Mutating an antibody Fv against yeast glycine cleavage system H protein

A glutamine on a short helix is the landmark of this site, with heavy-chain CDR2 and CDR3 gathered around it and isoleucines and acidic side chains nearby. It belongs to the target, the glycine cleavage system H protein from Saccharomycetales.

Target: MFTRSFFKLTTSTTTTTIPKNRINFINLIRLQSTFKLNNNSIVSNYSKSPILKFTNEHEWISIHPDGTGFIGITNYASDALGDATFIELPIQQIGEEIKNGETISSVESVKSASDIYSPVDGKIIEVNEKLDDSPDLINSDPMGDGWIVKIKIDNNDPTLNDLMDVDSYKTFVENSDH

Starting Fv: VH: EVQLVESGGGLVQPKGSLKLSCAASGFTFRQYGMNWVRQAPGKGLEWVARIENKRRSYVTYYADSVKDRFTISRDDSQSMLYLQMNNLKTEDTAMYYCVREYKAYWGQGTSVTVSS VL: DIQMTQSPASLSASVGETVTITCRASGNIEDFLAWFQQKQGKSPQLLVYNADTLVDGVPSRFSGSGSGTQYSLKINSLQPEDFGSYYCQHYQGKSYTFGGGTKLEIK

Predicted starting complex, target first:
């Protein structure tokens, strides 16, 4: 166990933070409108041609032409997490390489704590310092001003094709909530 | 607003000891690496020491000029950074600054004079 | 430890001129380089980090550039408030050493 939230866990990270039936109803309504980047955010406005991808751990990455990726958690994950109270940012890992699937951050809420995994190989280049004082941005704007980490990636990395596009992610979430 | 307030400077004789403190506010102290930087009168900036955060196991690093004489430490519960200075030399005379890593916020400094 | 050689040590210039300050590292610092401005009697202030990223609120007439072992700070169209001392610092690895500084004086 390699996460700082290990000693705080009172529940499993798989299914125990919110009753599945209540989440299914709310998340179906939100699926119609919420798998987009917030148009008024630094992430959406960073370039004209972002590519949005998702993981099965409910991370998103917005990939930009200059090799910059913004990473955060989806609206679905934010709702399941509950109100964020603290986020551990990888401030001292800025400039270091990270591998796909490694823990890049963690989020604590009143309900639980969860690790956030890097969707890609890359170099950490910046963190969202606003989350230090305002972790609730994870809940209020998870796919915009609640971005967590900026990473430098190789846009030609073939493993980027292993990430889910929006339609695949919608299907994944719908099938998981049965 | 990030604030860093150094204290504990003063006049001390050679081979003496002094402990500097830095009180931090306006940010989550335990997330950030911390540094001491000094500036002798009329001279440039000299990095002295740094200490990593808890996620990085509080690892410490020192400039060769102070290694084995100075000890950097932190108390995350009180948001305090410390510099224990032992076996002081006249060349340690400087303004000492507390500096937060990541966008390098600086305190106002505390003055240390080492003189017989 | 990586040593930083900063030049020039002093520089005189007039308002409106463009100046360039350089830092050379004794080893590759992978763009982990910052530039600071220090006005007399005050604490240093960060201008640029990661070699070329301007801190919010710093005027766009400042720019950083370089890679590997060679880095520069350029100040276009100097203003009266730009005079003071400038320092580079690397933060690659364990030690975070400074350059020797550049005193920028009004001509």
């Amino acid at each position: 166990m390699f996460t700082r939230s290990f000693f705080k866990l009172t529940t499993s990270t798989t299914t125990t933070t919110i009753p599945k039936n209540r989440i299914n109803f709310i998340n179906l309504i939100r699926l119609q409108s919420t798998f987009k980047l917030n148009n008024n955010s630094i992430v959406s406005n960073y370039s004209k041609s972002p590519i949005l991808k998702f993981t099965n751990e409910h991370e998103w990455i917005s990939i930009h032409p200059d090799g910059t990726g913004f990473i955060g958690i989806t609206n679905y994950a934010s709702d399941a997490l509950g109100d964020a109270t603290f986020i551990e940012l990888p401030i001292q890992q800025i400039g270091e390489e990270i591998k796909n699937g490694e823990t890049i951050s963690s989020v604590e809420s009143v309900k639980s704590a969860s690790d956030i995994y890097s969707p890609v190989d890359g170099k950490i280049i910046e963190v969202n310092e606003k989350l230090d004082d305002s972790p609730d941005l994870i809940n209020s704007d998870p796919m915009g001003d609640g971005w967590i980490v900026k990473i430098k990636i190789d846009n030609n990395d073939p493993t980027l094709n292993d990430l889910m596009d929006v339609d695949s992610y919608k299907t994944f979430v719908e099938n998981s909530d049965h | 607003e990030v604030q860093l307030v150094e204290s504990g400077g003063g006049l001390v004789q050679p081979k003496g000891s002094l402990k500097l403190s830095c009180a931090a506010s306006g940010f989550t102290f335990r997330q950030y690496g911390m540094n001491w930087v000094r500036q002798a009168p009329g001279k440039g900036l000299e990095w002295v020491a740094r200490i990593e955060n808890k996620r990085r196991s509080y690892v410490t690093y020192y400039a060769d000029s102070v290694k084995d004489r100075f000890t950097i430490s932190r108390d995350d519960s009180q948001s305090m950074l410390y510099l224990q200075m032992n076996n002081l030399k006249t060349e340690d005379t400087a303004m000492y600054y507390c500096v937060r890593e990541y966008k390098a916020y600086w305190g106002q400094g505390t003055s240390v004079t080492v003189s017989s | 430890d990586i040593q930083m050689t900063q030049s020039p040590a002093s520089l005189s210039a007039s308002v409106g001129e463009t100046v360039t300050i350089t830092c050379r590292a004794s080893g590759n610092i992978e763009d982990f380089l910052a530039w600071f401005q220090q006005k007399q009697g005050k604490s240093p202030q960060l201008l640029v980090y990661n070699a070329d990223t301007l801190v919010d609120g710093v005027p766009s007439r400042f720019s950083g550039s370089g890679s590997g072992t060679q880095y520069s700070l350029k100040i276009n169209s100097l203003q009266p408030e730009d005079f003071g001392s400038y320092y580079c610092q690397h933060y690659q690895g364990k030690s975070y050493t400074f350059g020797g500084g550049t005193k920028l004086e009004i001509k």

Every structure and outcome here comes from prediction rather than measurement. The prefixes H: and L: mark the binder's heavy and light chains, each numbered sequentially, and unprefixed residues are the target's. The parent is the best design so far, initially the starting Fv.

1. H:Arg100Asn replaces a CDR-H3 arginine that forms a salt bridge with Glu129. The predicted consequence for complex formation is a large loss. The variant has no reliable pose, probably because a short, neutral asparagine supplies neither the reach nor the charge to pair with that carboxylate. The parent stays.

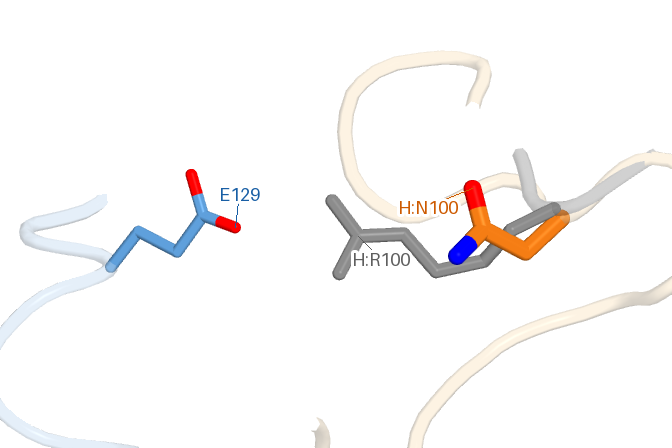
H:Arg100Asn laid onto the parent's pose near Glu129, with the old side chain gray, the new one orange and the target blue. Here and below, any dashes link polar atoms that lie close in one sampled model; the description keeps to bonds found in a majority of the models.

2. H:Tyr32Lys + H:Arg56Lys changes a CDR-H1 tyrosine that rests on Ile91 and hydrogen-bonds to Asp132, and a CDR-H2 arginine that lies against Gln92 and pairs with Glu96. With both present, the binder's hold is expected to loosen sharply, so neither is kept. Lysine might seem suited to an acidic surface, but it has neither the ring nor the broad guanidinium group, and either loss could matter.

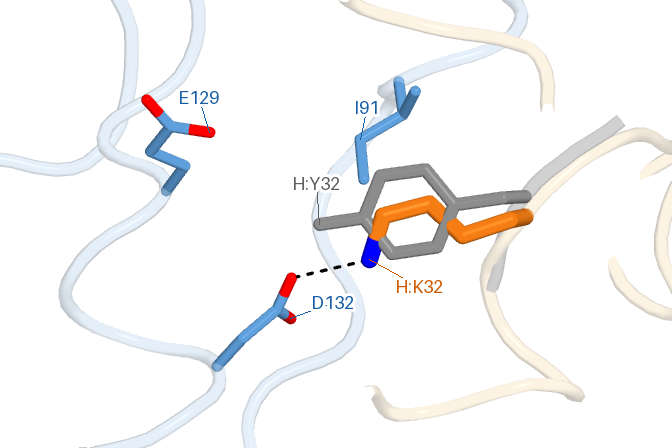
H:Tyr32Lys with target Ile91, Glu129 and Asp132.

3. H:Asn53Tyr enlarges a CDR-H2 residue that nestles against Gln92 and hydrogen-bonds to it through its own backbone. The prediction is that this weakens binding, and it is dropped. No dependable pose emerges, though a ring may simply fit poorly in the space asparagine occupies.

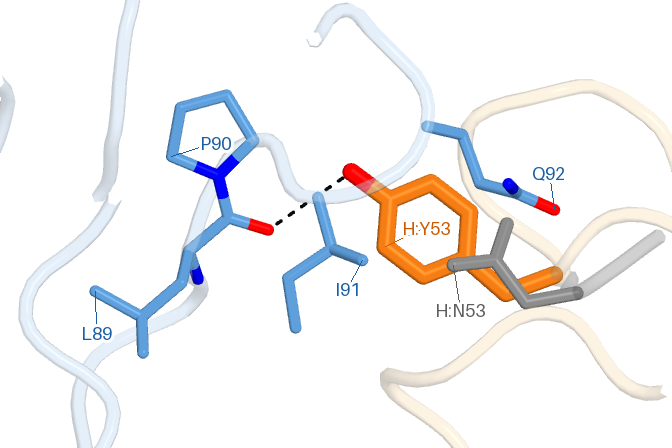
H:Asn53Tyr beside the target stretch from Leu89 to Gln92.

4. L:Phe32Tyr adds a hydroxyl to the CDR-L1 ring lying on Gly95. As a result, predicted affinity decreases, and phenylalanine stays. The new contacts are uncertain. Glycine lets a ring come close to the backbone, where an added hydroxyl may lack room or a partner.

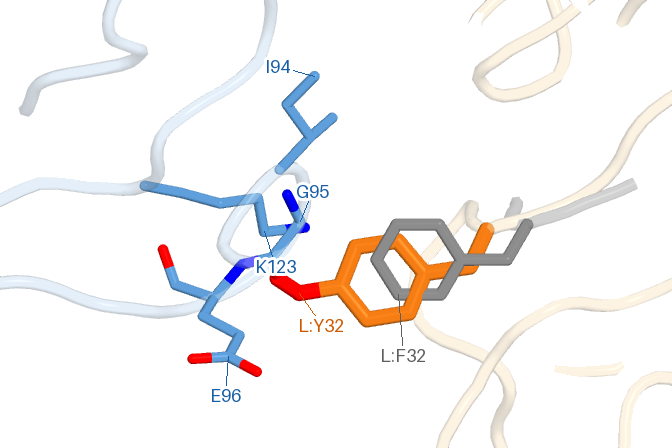
L:Phe32Tyr with target Ile94, Gly95, Glu96 and Lys123.

5. H:Glu52Ala + H:Asn53Phe + H:Tyr105Phe + L:Tyr49Val alters CDR-H2 where it presses on Gln92, along with a CDR-H3 tyrosine that grazes Glu129 and a light framework tyrosine that grazes Glu126. In silico, affinity falls far below the parent's, and the set is discarded. Disturbed packing around Gln92 would agree with trial 3, but the mutations cannot be judged separately.

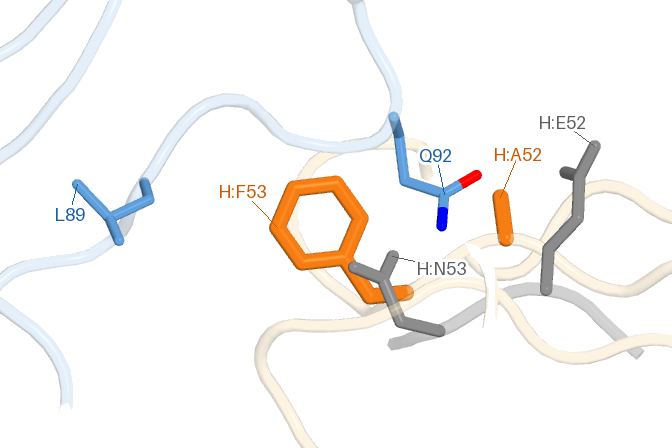
H:Glu52Ala + H:Asn53Phe with target Leu89 and Gln92.

6. H:Asn53Ser shortens the asparagine that sits against Gln92. This yields a binder predicted to grip much less firmly than the parent, which stays. Serine still has the backbone needed for the hydrogen bond, so lost side-chain packing is the likelier cause. With tyrosine also unfavorable, the position seems to prefer asparagine's size and shape.

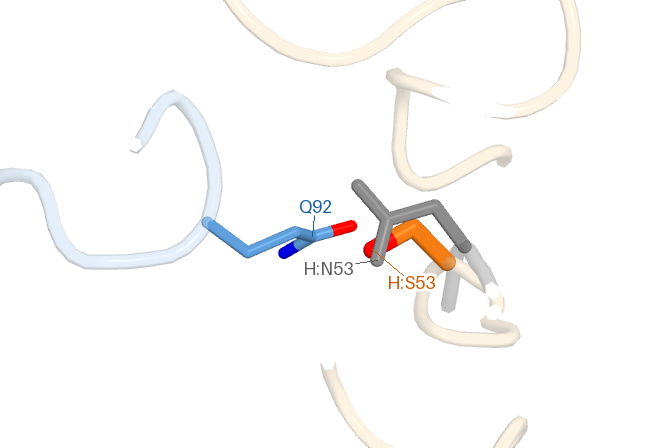
H:Asn53Ser beside target Gln92.

7. H:Asn53Ser + H:Tyr102Val combines that serine with a change to the CDR-H3 tyrosine that covers Ile91, Ile94, Val127 and Glu129 and hydrogen-bonds to the Val127 backbone. The computed effect on complex formation is a heavy loss, and the pair is dropped. Valine is unlikely to span that patch, but the serine alone is already very costly, so valine's share is unknown.

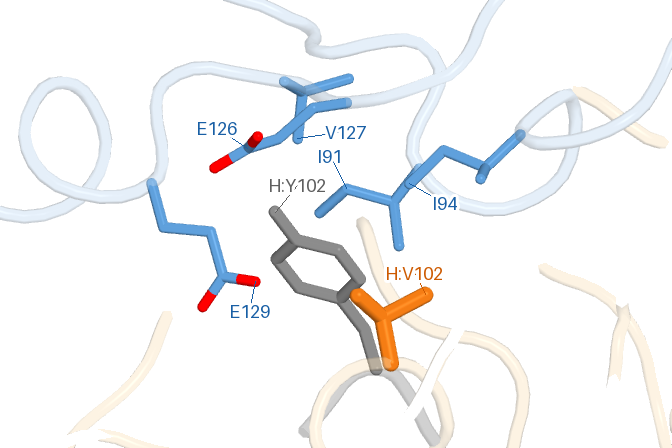
H:Tyr102Val with target Ile91, Ile94, Glu126, Val127 and Glu129.

8. H:Phe27Arg + H:Arg56Lys + H:Glu101Asn + L:Phe32His replaces, respectively, a CDR-H1 ring that skims Asp132, the arginine paired with Glu96, a CDR-H3 glutamate hydrogen-bonded to Gln92, and the ring on Gly95. With these in place, the modelled hold loosens greatly, so the parent stays. Without a trustworthy pose, the contacts cannot tell us which mutation is responsible.

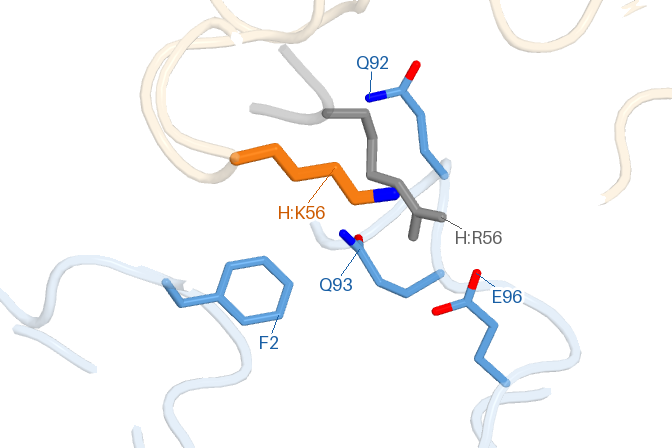
H:Arg56Lys with target Gln92, Gln93 and Glu96.

9. H:Gly33Tyr + H:Tyr105Phe changes a CDR-H1 glycine that only brushes Gln92 and the tyrosine at the edge of Glu129. The expectation is weaker binding, and neither is carried forward. A ring in place of glycine could crowd Gln92, although the missing hydroxyl in CDR-H3 may also contribute.

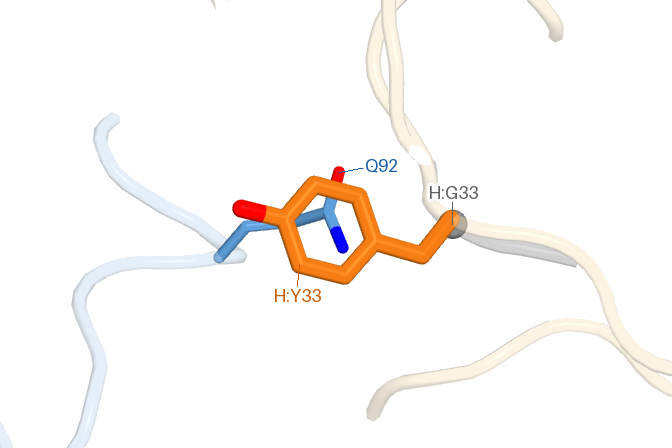
H:Gly33Tyr laid onto the parent's pose beside target Gln92.

10. H:Phe27Asn + H:Tyr102Ile removes the ring that skims Asp132 and the tyrosine spread over Ile91, Ile94 and Val127. In consequence, computed affinity drops steeply, and the parent stays. Like valine, isoleucine is hydrophobic but lacks a flat face and a hydroxyl. That is a plausible cost, but losing H:Phe27 could also unsettle CDR-H1.

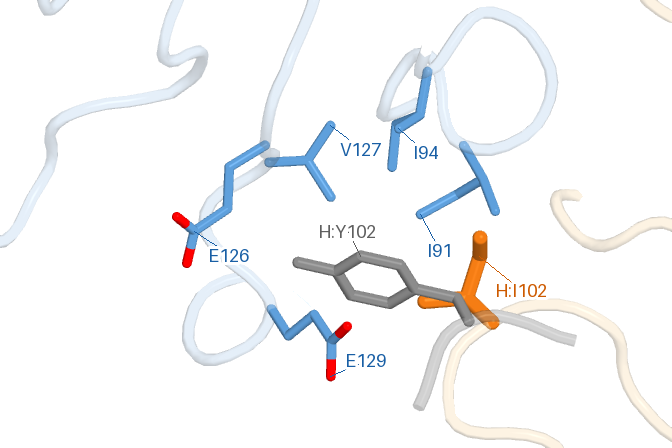
H:Tyr102Ile with target Ile91, Ile94, Glu126, Val127 and Glu129.

11. H:Thr28His replaces a CDR-H1 threonine that hydrogen-bonds to Asp132 through its side chain and backbone. In silico, affinity improves, and this variant becomes the parent. Histidine lies against Phe86 and Asp132 and hydrogen-bonds to the latter's side chain and backbone. Elsewhere, H:Arg30 gains a salt bridge with Glu108, and H:Arg55 a hydrogen bond to the Thr103 backbone. The imidazole probably helps by adding aromatic packing while remaining a polar partner for the aspartate.

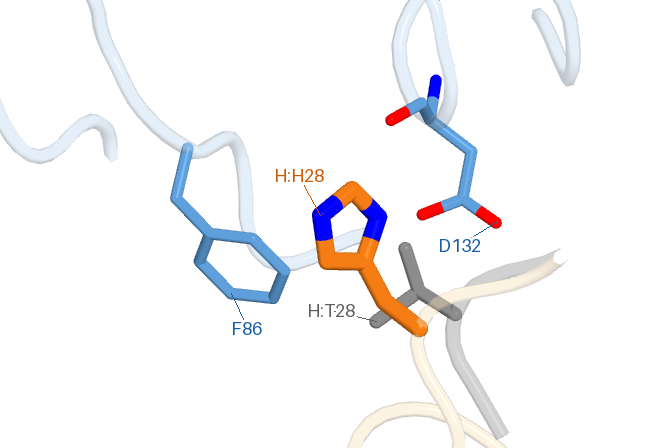
H:Thr28His with target Phe86 and Asp132.

12. H:Tyr32Leu swaps out the tyrosine that leans on Ile91 and hydrogen-bonds to Asp132. The resulting binder is predicted to grip far less firmly, so tyrosine stays. No convincing pose remains. Leucine, like the lysine in trial 2, presumably cannot combine a ring against the isoleucine with a hydroxyl aimed at the aspartate.

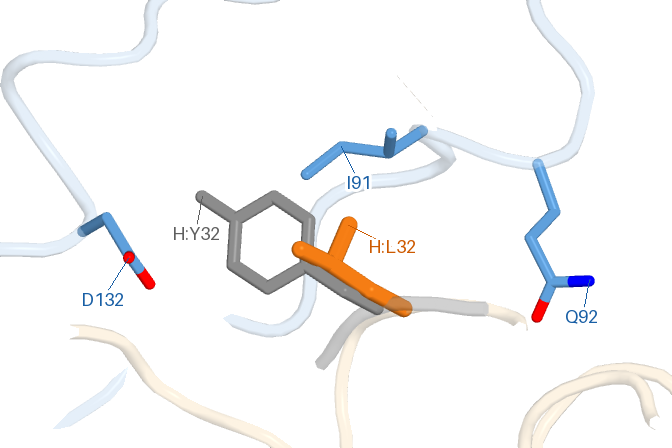
H:Tyr32Leu with target Ile91, Gln92 and Asp132.

13. H:Glu101Gly + H:Ala104Ser + L:Ile29Leu + L:Val55Lys removes the glutamate hydrogen-bonded to Gln92 and changes residues in CDR-H3, CDR-L1 and CDR-L2 that have no lasting target contact. The predicted consequence for complex formation is a large gain, and all four join the parent. None of the new residues touches the target consistently. However, the H:Gly33 backbone now hydrogen-bonds to Gln92, the H:His28 backbone to Asp132, and H:Lys103 pairs with Glu126. The H:Arg30 bridge to Glu108 and the H:Asn53 backbone bond to Gln92 disappear. Less negative charge near an acidic surface, or a resettled CDR-H3, could explain the gain, but no single mutation can be credited.

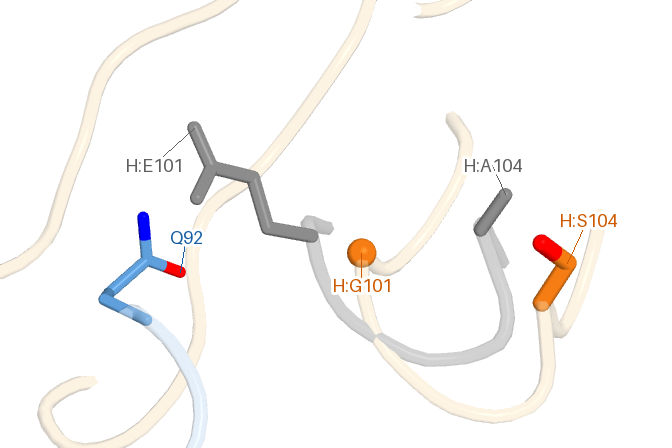
H:Glu101Gly + H:Ala104Ser with target Gln92.

14. L:Tyr49Phe + L:Asn50Tyr changes a framework tyrosine that touches and hydrogen-bonds to Glu126, and a CDR-L2 asparagine bonded to Glu126 and the Ile125 backbone. Provided both are present, the hold is predicted to tighten, and this becomes the parent. Those hydrogen bonds go, leaving L:Phe49 against Glu126 and L:Tyr50 against Ile125. Meanwhile L:Asp56 pairs with Lys130, H:Lys103 settles against Glu129, and H:Tyr102 trades contact with Ile91 for Glu126. Ring packing along this strand, together with these shifts, apparently outweighs the lost bonds.

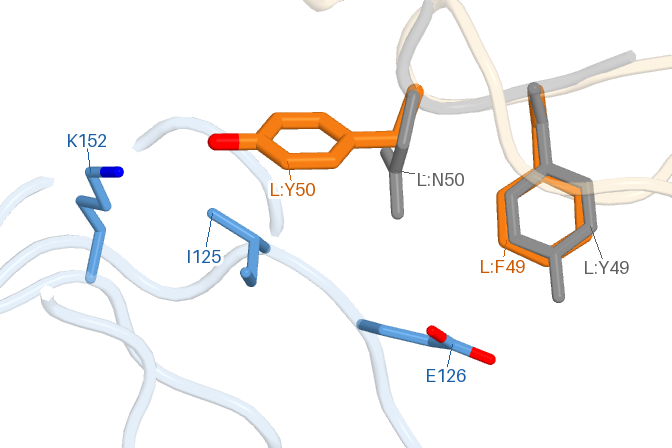
L:Tyr49Phe + L:Asn50Tyr with target Ile125, Glu126 and Lys152.

15. H:Tyr32Phe + H:Arg100Lys + L:Phe32Pro + L:Tyr50Phe alters the tyrosine bonded to Asp132, the arginine paired with Glu129, the ring now covering Ile94, Gly95, Lys123 and Ile125, and the tyrosine on Ile125. The prediction is much weaker binding, and the set is dropped. There is no secure pose to inspect. Proline removes a broad contact and may distort CDR-L1, but even the conservative swaps delete hydroxyls or change salt-bridge geometry.

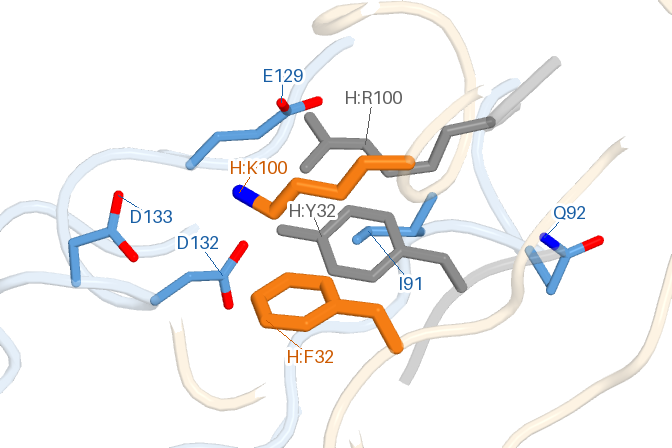
H:Tyr32Phe + H:Arg100Lys with target Ile91, Glu129 and Asp132.

The best design overall comes from trial 14 and is predicted to bind far better than the start, with a confidently modelled interface. It carries H:Thr28His + H:Glu101Gly + H:Ala104Ser + L:Ile29Leu + L:Tyr49Phe + L:Asn50Tyr + L:Val55Lys.

Final Fv: VH: EVQLVESGGGLVQPKGSLKLSCAASGFHFRQYGMNWVRQAPGKGLEWVARIENKRRSYVTYYADSVKDRFTISRDDSQSMLYLQMNNLKTEDTAMYYCVRGYKSYWGQGTSVTVSS VL: DIQMTQSPASLSASVGETVTITCRASGNLEDFLAWFQQKQGKSPQLLVFYADTLKDGVPSRFSGSGSGTQYSLKINSLQPEDFGSYYCQHYQGKSYTFGGGTKLEIK

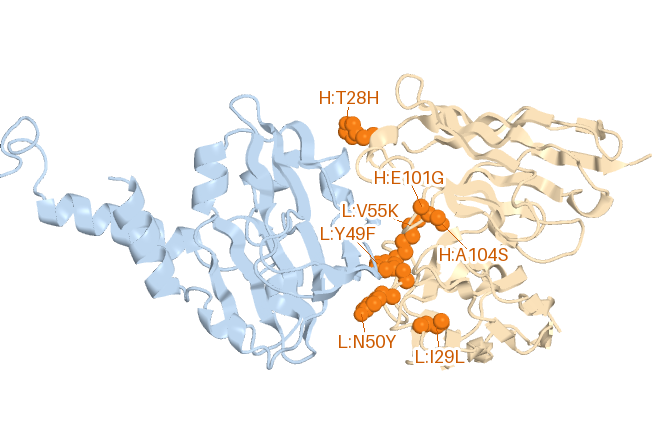
The final complex, with the target pale blue, the binder pale orange and side chains that differ from the start as orange spheres.

For this target, the predictions favor long, basic side chains facing the glutamates: H:Arg100 at Glu129, H:Lys103 at Glu126, H:Arg56 at Glu96 and H:Arg55 at Glu88. Of these, only H:Arg100 is tested alone. Acidic residues find partners at the target's lysines, with L:Glu30 at Lys123 and L:Asp56 at Lys130.

They also favor rings matched to their surroundings. Near Asp132, H:His28 and H:Tyr32 both pack and hydrogen-bond, supported by H:Gln31. Over Gly95, plain L:Phe32 is preferred to tyrosine, while L:Phe49, L:Tyr50 and H:Tyr102 cover Ile125, Glu126 and Ile94. Around Gln92, the favored arrangement keeps H:Glu52, H:Asn53 and H:Gly33, whereas H:Glu101 is dispensable, at least alongside its companion mutations.

The clearest things to avoid, by these predictions, are a short neutral residue for H:Arg100, an aliphatic one for H:Tyr32, a hydroxyl on L:Phe32 and a change of size at H:Asn53. Branched aliphatic replacements for H:Tyr102 and bulk at H:Gly33 also look unfavorable, though that evidence comes only from combinations.